# Antibody changes against a VRR-NUC domain-containing protein

An aspartate on a helix, with a leucine one turn away, marks this site on a VRR-NUC domain-containing protein. Nearby lie a short strand, a second helix and a loop near the C-terminus.

Target sequence: MQTRRKRSLSKKTEDITECSPGTGKPLPSEHEEQCAFVSSFRKAFPGVRIIAVPNGGWRDIRTAARLKAEGVCRGVPDLFIPEWGLWIEMKRQKGGAVSDAQKDWLEYLDGIGYGAVVCCGAAEAMNAVLAWREAVKDGCLSIRLG

Starting antibody Fv: VH: QVQLQQSDAELVKPGASVKISCKASGYNLTYFSIHWVKQKPEQGLEWIGYIKIQIDDTKYNEKFKGKATLTADKSSSTAYMQLNSLTSEDSAVYFCKMNAAGYWGQGTTLTVSS VL: DIVMTQSQKFMSTSLGNRVSVTCKASQNIDSILAWFQQKPGQSPKTLIYSASNRYSGVPDRFTGSGSGTDFTLTINNVQSEDLAEYFCQQLRNPPYTFGGGTKLEIK

Folding the sequences together gives this model.
Amino acid sequence: MQTRRKRSLSKKTEDITECSPGTGKPLPSEHEEQCAFVSSFRKAFPGVRIIAVPNGGWRDIRTAARLKAEGVCRGVPDLFIPEWGLWIEMKRQKGGAVSDAQKDWLEYLDGIGYGAVVCCGAAEAMNAVLAWREAVKDGCLSIRLG
Amino acid sequence: QVQLQQSDAELVKPGASVKISCKASGYNLTYFSIHWVKQKPEQGLEWIGYIKIQIDDTKYNEKFKGKATLTADKSSSTAYMQLNSLTSEDSAVYFCKMNAAGYWGQGTTLTVSS
Amino acid sequence: DIVMTQSQKFMSTSLGNRVSVTCKASQNIDSILAWFQQKPGQSPKTLIYSASNRYSGVPDRFTGSGSGTDFTLTINNVQSEDLAEYFCQQLRNPPYTFGGGTKLEIK
């Protein structure tokens, strides 16, 4: 399901990094990649919870102010796995951009001890969670919620 | 426990360049941030910068811009720090660290001597 | 740049005692501070992240506290293996600066 957006990003983003070179084939959307990953994750790790953070686009000033007052923040990563302390920003395989707000959140989360990764497609997201799970099990990363 | 393996100690002449590597045995560093830290005897620790390997995003302490260049090779899962135009002030132990508050590498001693 | 100050460069204690290492930030860093232990001839080892959370494998006798600008690492029941230098690092704003270190000696 495509949410729209209106979004004409008028600011100049000089940090945009593409995740992969193009192919010739149409690639799944970010939404399709996130859905595929969540489905694969739930099959691979039954009983490990994963939640999505609603990062809706702008509508109008009143709606944005209400959502902000309720705690919605721009740039928060798309997915969180509480048991592993891992935040995931989902991007499509090619052409996905990481905004300055997203980079700020990733840096903040890293600084307070969470995992904070950008994943370009569902397959990469599975690889990332496997790497993180092994690091947590081996004591490389210590996450305590609470 | 995880070991961040750094390249061996270096003895170099002033004006040279050196490239220090950082790799985790058995882990793919692509999905972590790698921080670099300088420790001089009796002067403590200085943060140099980080690289997020997956998106090739770097941030530097302004003091080290032009001195240090952080890169990575995704295929070998290895992070690198290059130090240029070396002087005796660059003689130090350099550490990589996996994430902001994670594991530290064993350190690489750099000696710049005429 | 945020200056991190550890006012005591040296501390001396006996086995079994409690010691507190302090770290002060020149501006608010919330709770985004880590503590590291560096034993002689070794690389640093993470003890505490986010001011109060123990890293995996760190004994319960190490506790971290504080927020804002004033932070404390407390070592209860000091053991001989705690002979080390202790550093704080703020991780709130780059450059991510360290304190000058506190060397703990065991009498």
């Amino acid at each position: 399901m495509q949410t729209r957006r209106k979004r004409s990003l008028s600011k100049k983003t000089e940090d945009i990094t593409e995740c992969s070179p193009g192919t010739g084939k149409p690639l799944p959307s970010e939404h399709e990649e996130q859905c595929a990953f969540v489905s694969s994750f739930r099959k691979a790790f039954p009983g490990v919870r994963i939640i999505a953070v609603p990062n809706g686009g702008w509508r109008d000033i009143r709606t944005a102010a209400r959502l902000k007052a309720e705690g919605v923040c721009r740039g928060v990563p798309d997915l969180f796995i509480p048991e592993w302390g891992l935040w995931i920003e989902m991007k499509r395989q090619k052409g996905g951009a990481v905004s300055d707000a997203q980079k700020d959140w990733l840096e903040y989360l890293d600084g307070i001890g969470y995992g904070a990764v950008v994943c370009c497609g569902a397959a990469e997201a599975m690889n990332a969670v496997l790497a993180w799970r092994e690091a947590v099990k081996d004591g490389c990363l210590s996450i305590r919620l609470g | 426990q995880v070991q961040l393996q750094q390249s061996d100690a270096e003895l170099v002449k002033p004006g040279a360049s050196v490239k220090i590597s950082c790799k985790a045995s058995g882990y793919n560093l692509t999905y972590f941030s790698i921080h670099w830290v300088k420790q001089k005897p009796e002067q403590g620790l200085e943060w140099i910068g980080y690289i997020k390997i997956q998106i090739d995003d770097t941030k530097y302490n302004e003091k080290f811009k032009g001195k240090a260049t952080l890169t990575a090779d995704k295929s070998s899962s290895t992070a690198y720090m290059q130090l240029n135009s070396l002087t005796s002030e660059d003689s130090a132990v350099y550490f990589c660290k996996m994430n902001a508050a994670g594991y530290w590498g064993q350190g690489t001693t750099l000696t710049v001597s005429s | 740049d945020i200056v991190m100050t550890q006012s005591q460069k040296f501390m001396s204690t006996s086995l079994g005692n409690r010691v507190s290492v302090t770290c002060k930030a020149s501006q608010n860093i919330d709770s985004i501070l880590a503590w590291f232990q560096q034993k002689p001839g070794q690389s640093p080892k993470t003890l505490i992240y986010s001011a109060s959370n123990r890293y995996s494998g760190v004994p319960d006798r190490f506790t971290g506290s504080g927020s804002g600008t004033d932070f404390t690492l407390t070592i209860n029941n000091v053991q001989s293996e705690d002979l080390a230098e202790y550093f704080c690092q703020q991780l709130r704003n780059p450059p991510y600066t360290f304190g000058g270190g506190t060397k703990l000696e065991i009498k």

Antibody residues carry the prefix H: (heavy) or L: (light), and target residues carry none. Numbering is sequential along each chain. Initially, H:Ser33, H:His35 and the H:Ala100 backbone hydrogen-bond to that aspartate, Asp110, while CDR-H1 aromatics cover the second helix. All structures and shifts in binding are computed predictions, unconfirmed by experiment. Each design modifies the current lead and is compared with it.

1. What does H:D57W/L:R54L/L:Y55H do to the starting antibody? Result: Predicted affinity increases. In CDR-H2, H:Trp57 gives up the aspartate's salt bridge to Lys103 but lies against both Lys103 and Leu106. In CDR-L2, L:His55 trades a hydrogen bond to the Cys140 backbone for bonds to Leu141, Ser142 and Arg144, while L:Leu54 only grazes that loop. Either the larger nonpolar surface or the new bonds could be responsible. This design becomes the current lead.

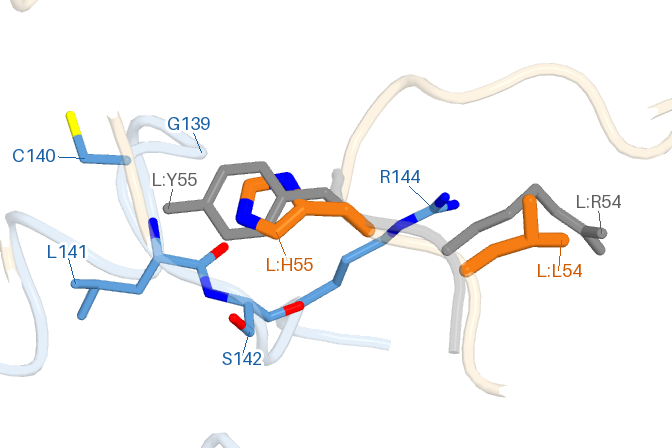
L:Y55H and L:R54L beside Leu141, Ser142 and Arg144, with old side chains gray, new ones orange and target residues blue. Throughout, dashed lines are the polar contacts of just the one model drawn; the text counts only contacts that most of the models share.

2. How does H:Y31R/H:A101P/L:S50V/L:L91F fare? Result: The modelled interaction gets much weaker. In CDR-H1, H:Arg31 keeps the tyrosine's contacts with Glu124 and Ala128 but loses Asn127. H:Pro101, which has no amide hydrogen, loses the backbone bond to Ser142, and L:Val50 touches Ile112 without the serine's hydrogen bond. L:Phe91 meets Gly111 as leucine did. The missing bonds may contribute, and the current lead stays.

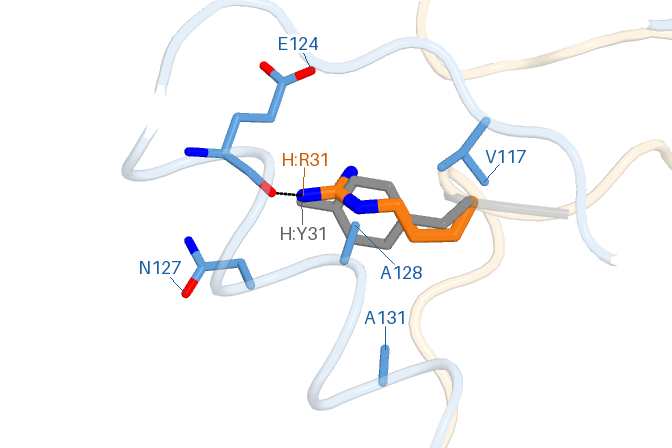
H:Y31R beside Glu124, Asn127 and Ala128.

3. What follows from H:I55H/H:M98F/L:Y49H? Result: Predicted affinity decreases. Framework residue L:His49 hydrogen-bonds to Ile112 and Ser142 but gives up the tyrosine's contact with Gly113. H:His55 loses Thr17, and H:Phe98 in CDR-H3 loses Cys140. The new polar bonds apparently fail to repay the lost packing, and the changes are dropped.

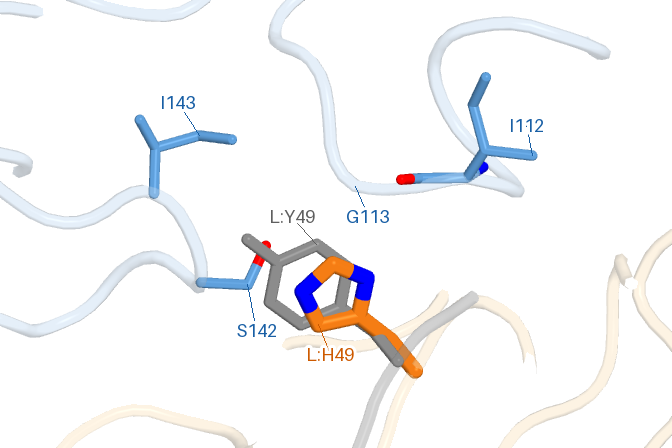
L:Y49H with Ile112, Gly113 and Ser142.

4. What is the effect of H:S33F alone? Result: It is predicted to stabilize the complex. In the current lead, this CDR-H1 serine only brushes Asp110, whereas phenylalanine rests against both Asp110 and Leu106. The ring probably covers nonpolar surface that serine cannot reach, so an acidic neighbor need not call for a polar partner. Nearby, H:Gln54 moves its hydrogen bond from Glu124 to the Val118 backbone. The change is carried forward.

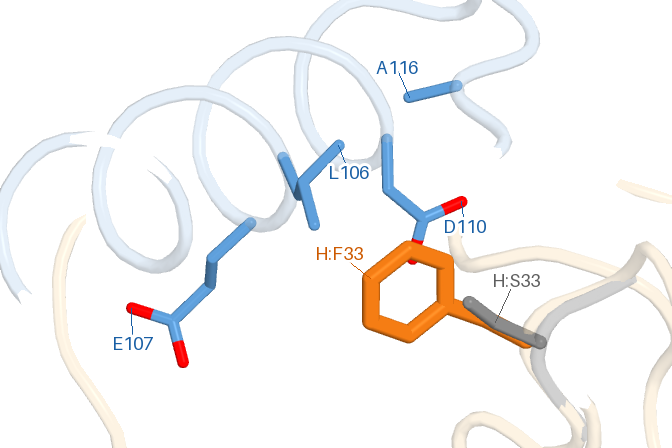
H:S33F beside Leu106, Asp110 and Ala116.

5. How does H:Y31F/H:W57I/L:I32W compare? Result: Predicted affinity decreases sharply. H:Phe31 retains the tyrosine's helix contacts and adds Glu124, and H:Ile57 keeps Lys103 and adds Val98. In CDR-L1, the bulkier L:Trp32 loses Gly111. Elsewhere, H:Tyr103 and L:Tyr49 lose hydrogen bonds to the terminal loop's backbone. These differences do not readily explain so large a drop. None of the changes is kept.

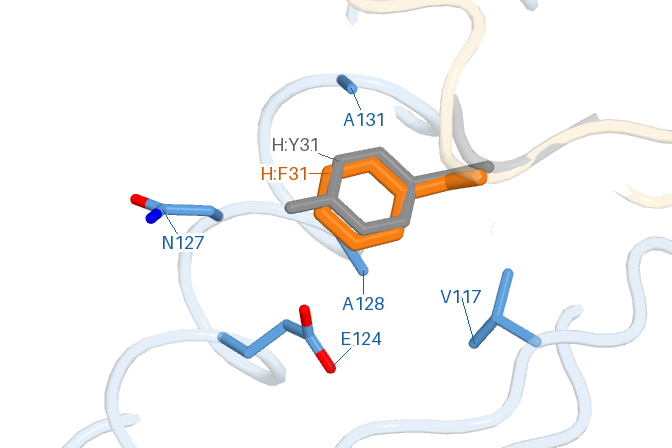
H:Y31F with Glu124, Asn127, Ala128 and Ala131.

6. What happens with H:K52P/L:S56T/L:Y96R? Result: The modelled interaction stays about the same. In CDR-L3, L:Arg96 forms a salt bridge with Asp110 and bonds to the Glu107 backbone, where tyrosine made little contact. However, H:Pro52 loses the lysine's bond to the Ala116 backbone, and L:Thr56 loses the serine's bond to Gly139. Gains and losses may cancel, and the current lead stands.

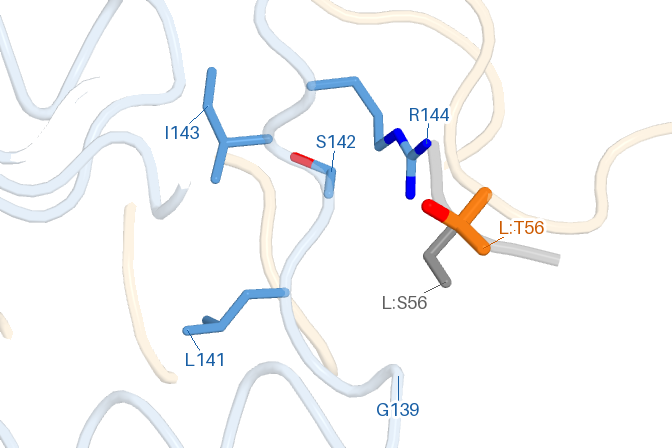
L:S56T near Gly139, Leu141 and Ser142.

7. Where does H:F33S/H:K52Y/H:W57D/L:L54R take the design? Result: The set is predicted to destabilize the complex. H:Ser33 hydrogen-bonds to Asp110 but no longer reaches Leu106, and H:Asp57 puts a negative charge near Glu107 instead of lying against Lys103. H:Tyr52 preserves the bond to Ala116, and L:Arg54 remains peripheral. Lost ring packing and charge repulsion are plausible causes. The set is discarded.

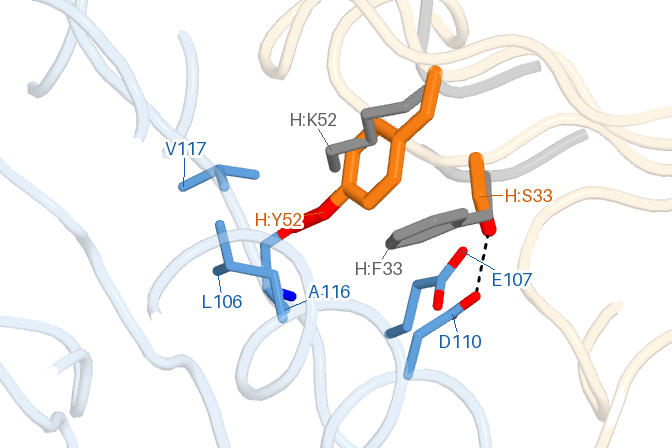
H:F33S and H:K52Y with Leu106, Asp110 and Ala116.

8. What comes of H:Y31W/H:F33N/H:W57Q/H:A100R? Result: The modelled interaction gets far weaker. In CDR-H3, H:Ala100 sits against Asp110 and bonds to it through its backbone; arginine loses that hold and only skims the surface. H:Asn33 bonds to Asp110 but leaves Leu106, H:Trp31 loses Ala131 while reaching Val117 and Glu124, and H:Gln57 bonds to the Lys103 backbone. The antibody shifts on the target, perhaps because arginine cannot fit where alanine sits. The current lead is retained.

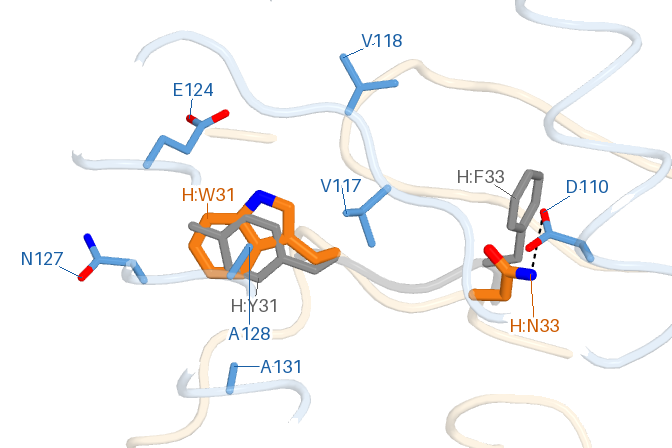
H:Y31W and H:F33N with Asp110, Val117, Glu124 and Ala128.

9. What does L:S56L do by itself? Result: Predicted affinity is essentially unchanged. Leucine still touches Gly139 but cannot make the serine's hydrogen bond to its backbone. That CDR-L2 bond seems to be worth little, possibly because water can replace it. Serine stays.

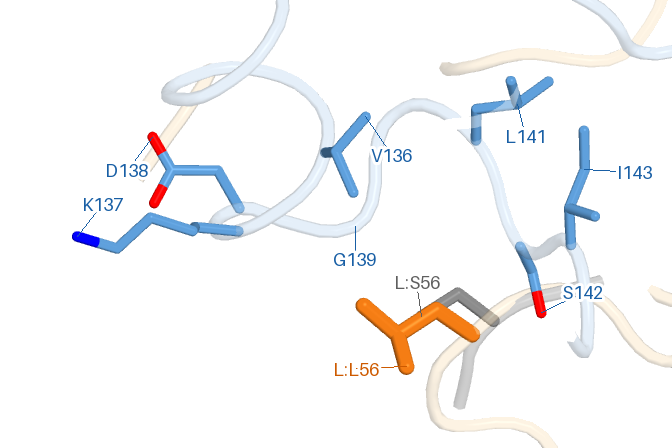
L:S56L near Asp138, Gly139 and Leu141.

10. How does the complex respond to H:Y27R/L:S56Y/L:P94K/L:Y96H? Result: Its predicted stability hardly moves. H:Arg27 forms a salt bridge with Asp138 in place of the tyrosine's packing and hydrogen bond. L:Lys94 pairs with Glu107, but H:Lys59 loses its own bridge to that glutamate. L:Tyr56 reaches Arg144 while losing the bond to Gly139, and L:His96 remains marginal. The new charge pairs appear merely to replace existing interactions, and the changes are not adopted.

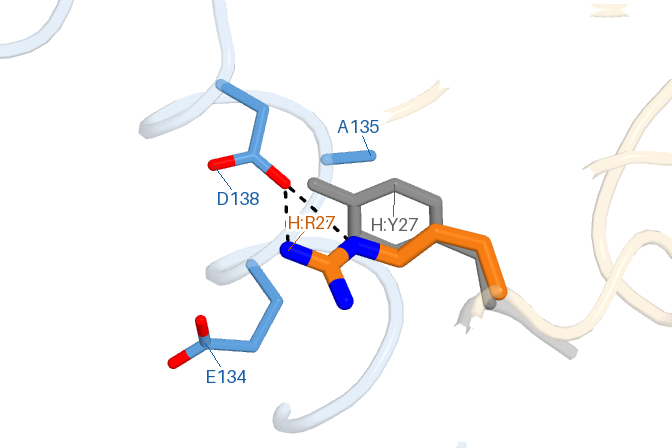
H:Y27R beside Glu134, Ala135 and Asp138.

11. What about H:N99S? Result: The modelled interaction is about as strong as before. This CDR-H3 asparagine makes only glancing contact with Asp110 and Trp132, and serine just brushes Asp110. There is probably little to lose by shortening it. The current lead keeps asparagine.

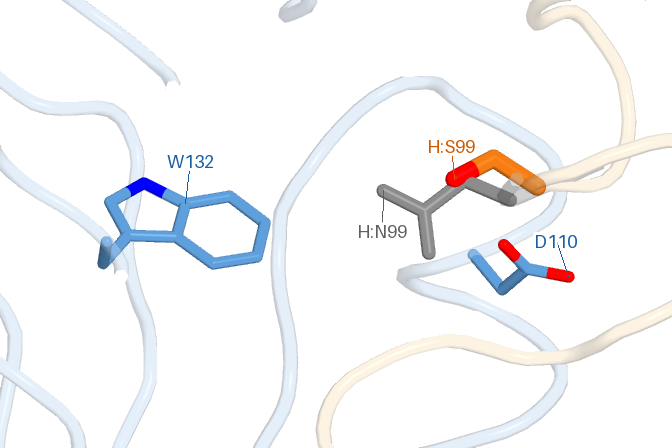
H:N99S with Asp110 and Trp132.

12. How does H:Q54S turn out? Result: Predicted affinity holds roughly level. Serine gives up the glutamine's packing against Val117 and Val118 but keeps the hydrogen bond to the Val118 backbone. A short polar side chain therefore seems sufficient where CDR-H2 meets the strand. The change is not carried forward.

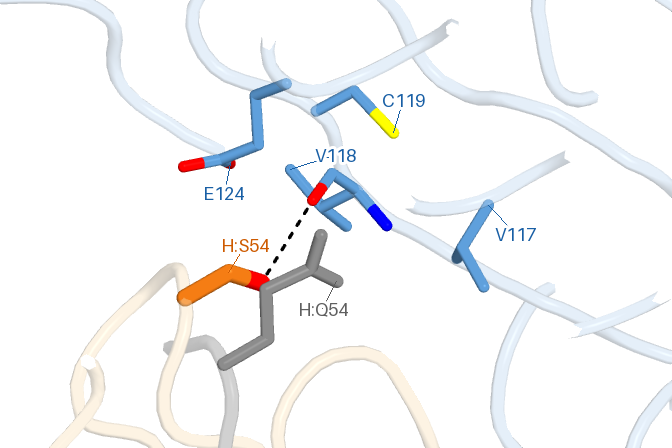
H:Q54S beside Val117 and Val118.

13. What does H:Y31R/H:Q54I/L:P94N bring? Result: The modelled interaction gets weaker. H:Arg31 reaches Val117 but loses Asn127 and Ala131. H:Ile54, lacking a polar side chain, loses the bond to Val118, and L:Asn94 gives up the proline's contact with Glu107. Any of these losses could matter, and new contacts from L:Tyr96 to Glu107 apparently do not compensate. The current lead remains.

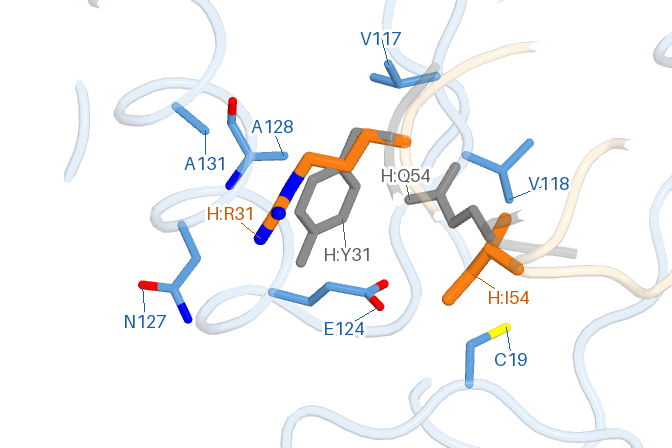
H:Y31R and H:Q54I with Val118, Glu124, Asn127 and Ala131.

14. What is the outcome of H:K52L/H:I53A/H:Q54N/L:H55Y? Result: Predicted affinity increases. H:Asn54 hydrogen-bonds to Glu124 as well as the Val118 backbone. The restored L:Tyr55 lies along Cys140, Leu141 and Ser142 and bonds to the Cys140 backbone, where histidine by now makes only faint contact. H:Leu52 loses the bond to Ala116 and sits loosely by nonpolar residues, while H:Ala53, like the isoleucine, makes no lasting contact. The asparagine and tyrosine are plausible contributors, though neither is tested alone. This design becomes the current lead.

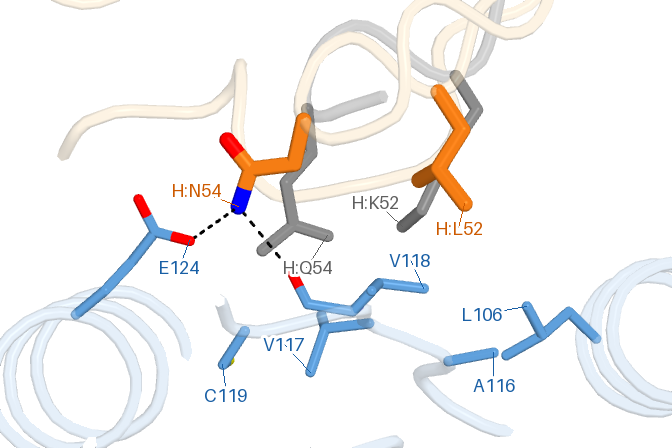
H:Q54N and H:K52L with Leu106, Ala116, Val118 and Glu124.

15. How does H:Y31N/H:F33S/H:Y103W/L:Y49Q perform? Result: These changes are predicted to destabilize the complex. H:Asn31 loses Asn127 and Ala131, H:Ser33 loses Leu106 and Ala116, and H:Trp103 retains only Cys140. L:Gln49 bonds to the backbone at Asp110 and Gly111, abandoning the tyrosine's bonds along Ser142 to Arg144. Reduced aromatic coverage is a likely cause, and the design is set aside.

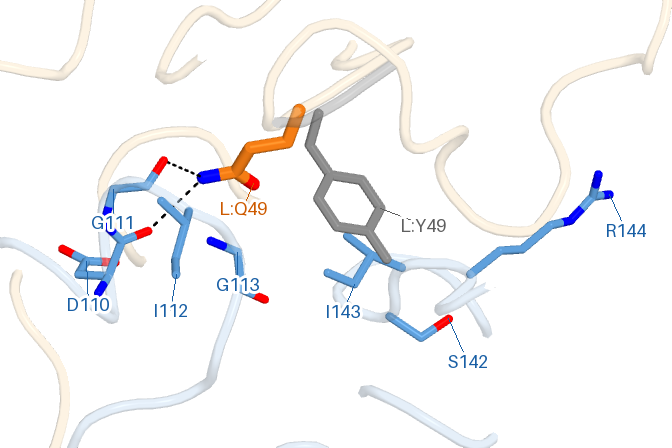
L:Y49Q with Asp110, Gly111, Ser142 and Arg144.

16. What happens with L:Y55E alone? Result: Predicted affinity stays about the same. Glutamate still touches Cys140 but loses the backbone bond and the contacts with Leu141 and Ser142. The contacts do not explain this tolerance, which cautions against crediting the tyrosine for design 14. The current lead keeps L:Tyr55.

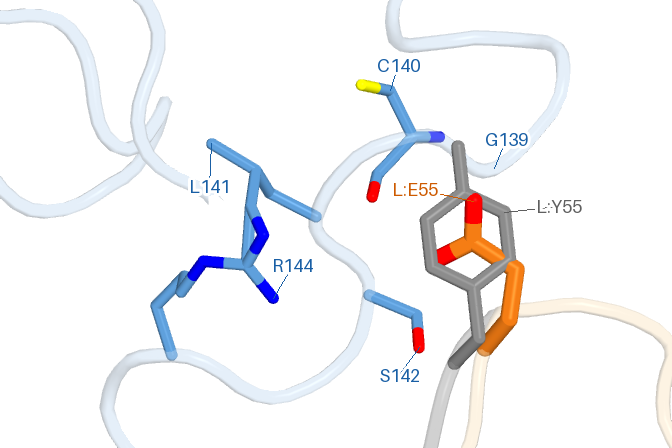
L:Y55E beside Cys140, Leu141 and Ser142.

Design 14 is the best overall, with a modelled interaction far stronger than that of the start. It carries H:S33F/H:K52L/H:I53A/H:Q54N/H:D57W/L:R54L.

Final sequence: VH: QVQLQQSDAELVKPGASVKISCKASGYNLTYFFIHWVKQKPEQGLEWIGYILANIDWTKYNEKFKGKATLTADKSSSTAYMQLNSLTSEDSAVYFCKMNAAGYWGQGTTLTVSS VL: DIVMTQSQKFMSTSLGNRVSVTCKASQNIDSILAWFQQKPGQSPKTLIYSASNLYSGVPDRFTGSGSGTDFTLTINNVQSEDLAEYFCQQLRNPPYTFGGGTKLEIK

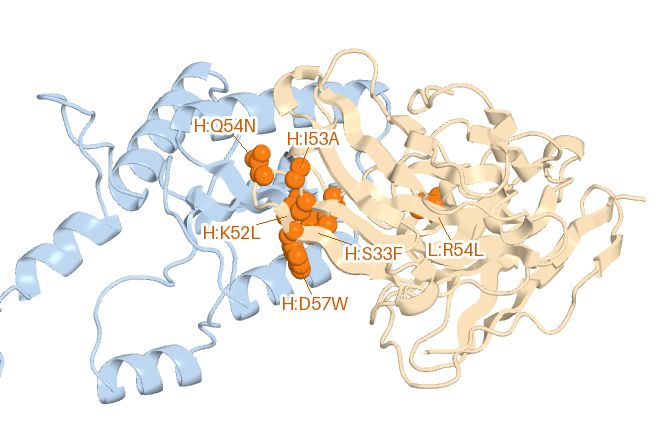
The final complex, with the target pale blue, the antibody pale orange and side chains that differ from the start as orange spheres.

The predictions favor aromatic coverage of the helices, supported by hydrogen bonds to the target's backbone. The clearest preference, isolated by a single change, is for H:Phe33 against Leu106 and Asp110. Around it, H:His35 and the small H:Ala100 hold Asp110, while H:Tyr27, H:Tyr31 and H:Phe32 cover the second helix. H:Trp57 lies against Lys103, a polar residue at H:54 bonds to the strand, and L:Tyr49 and H:Tyr103 engage the terminal loop.

Every design that replaces H:Tyr31, H:Phe33, H:Trp57 or L:Tyr49 has lower predicted affinity, although each includes other changes. With the same caveat, the predictions disfavor bulk at H:100, an acid at H:57 near Glu107, and a nonpolar side chain at H:54. Positions L:55, L:56 and H:99 tolerate the single changes tried, and the designs adding salt bridges from H:27, L:94 or L:96 bring no predicted gain.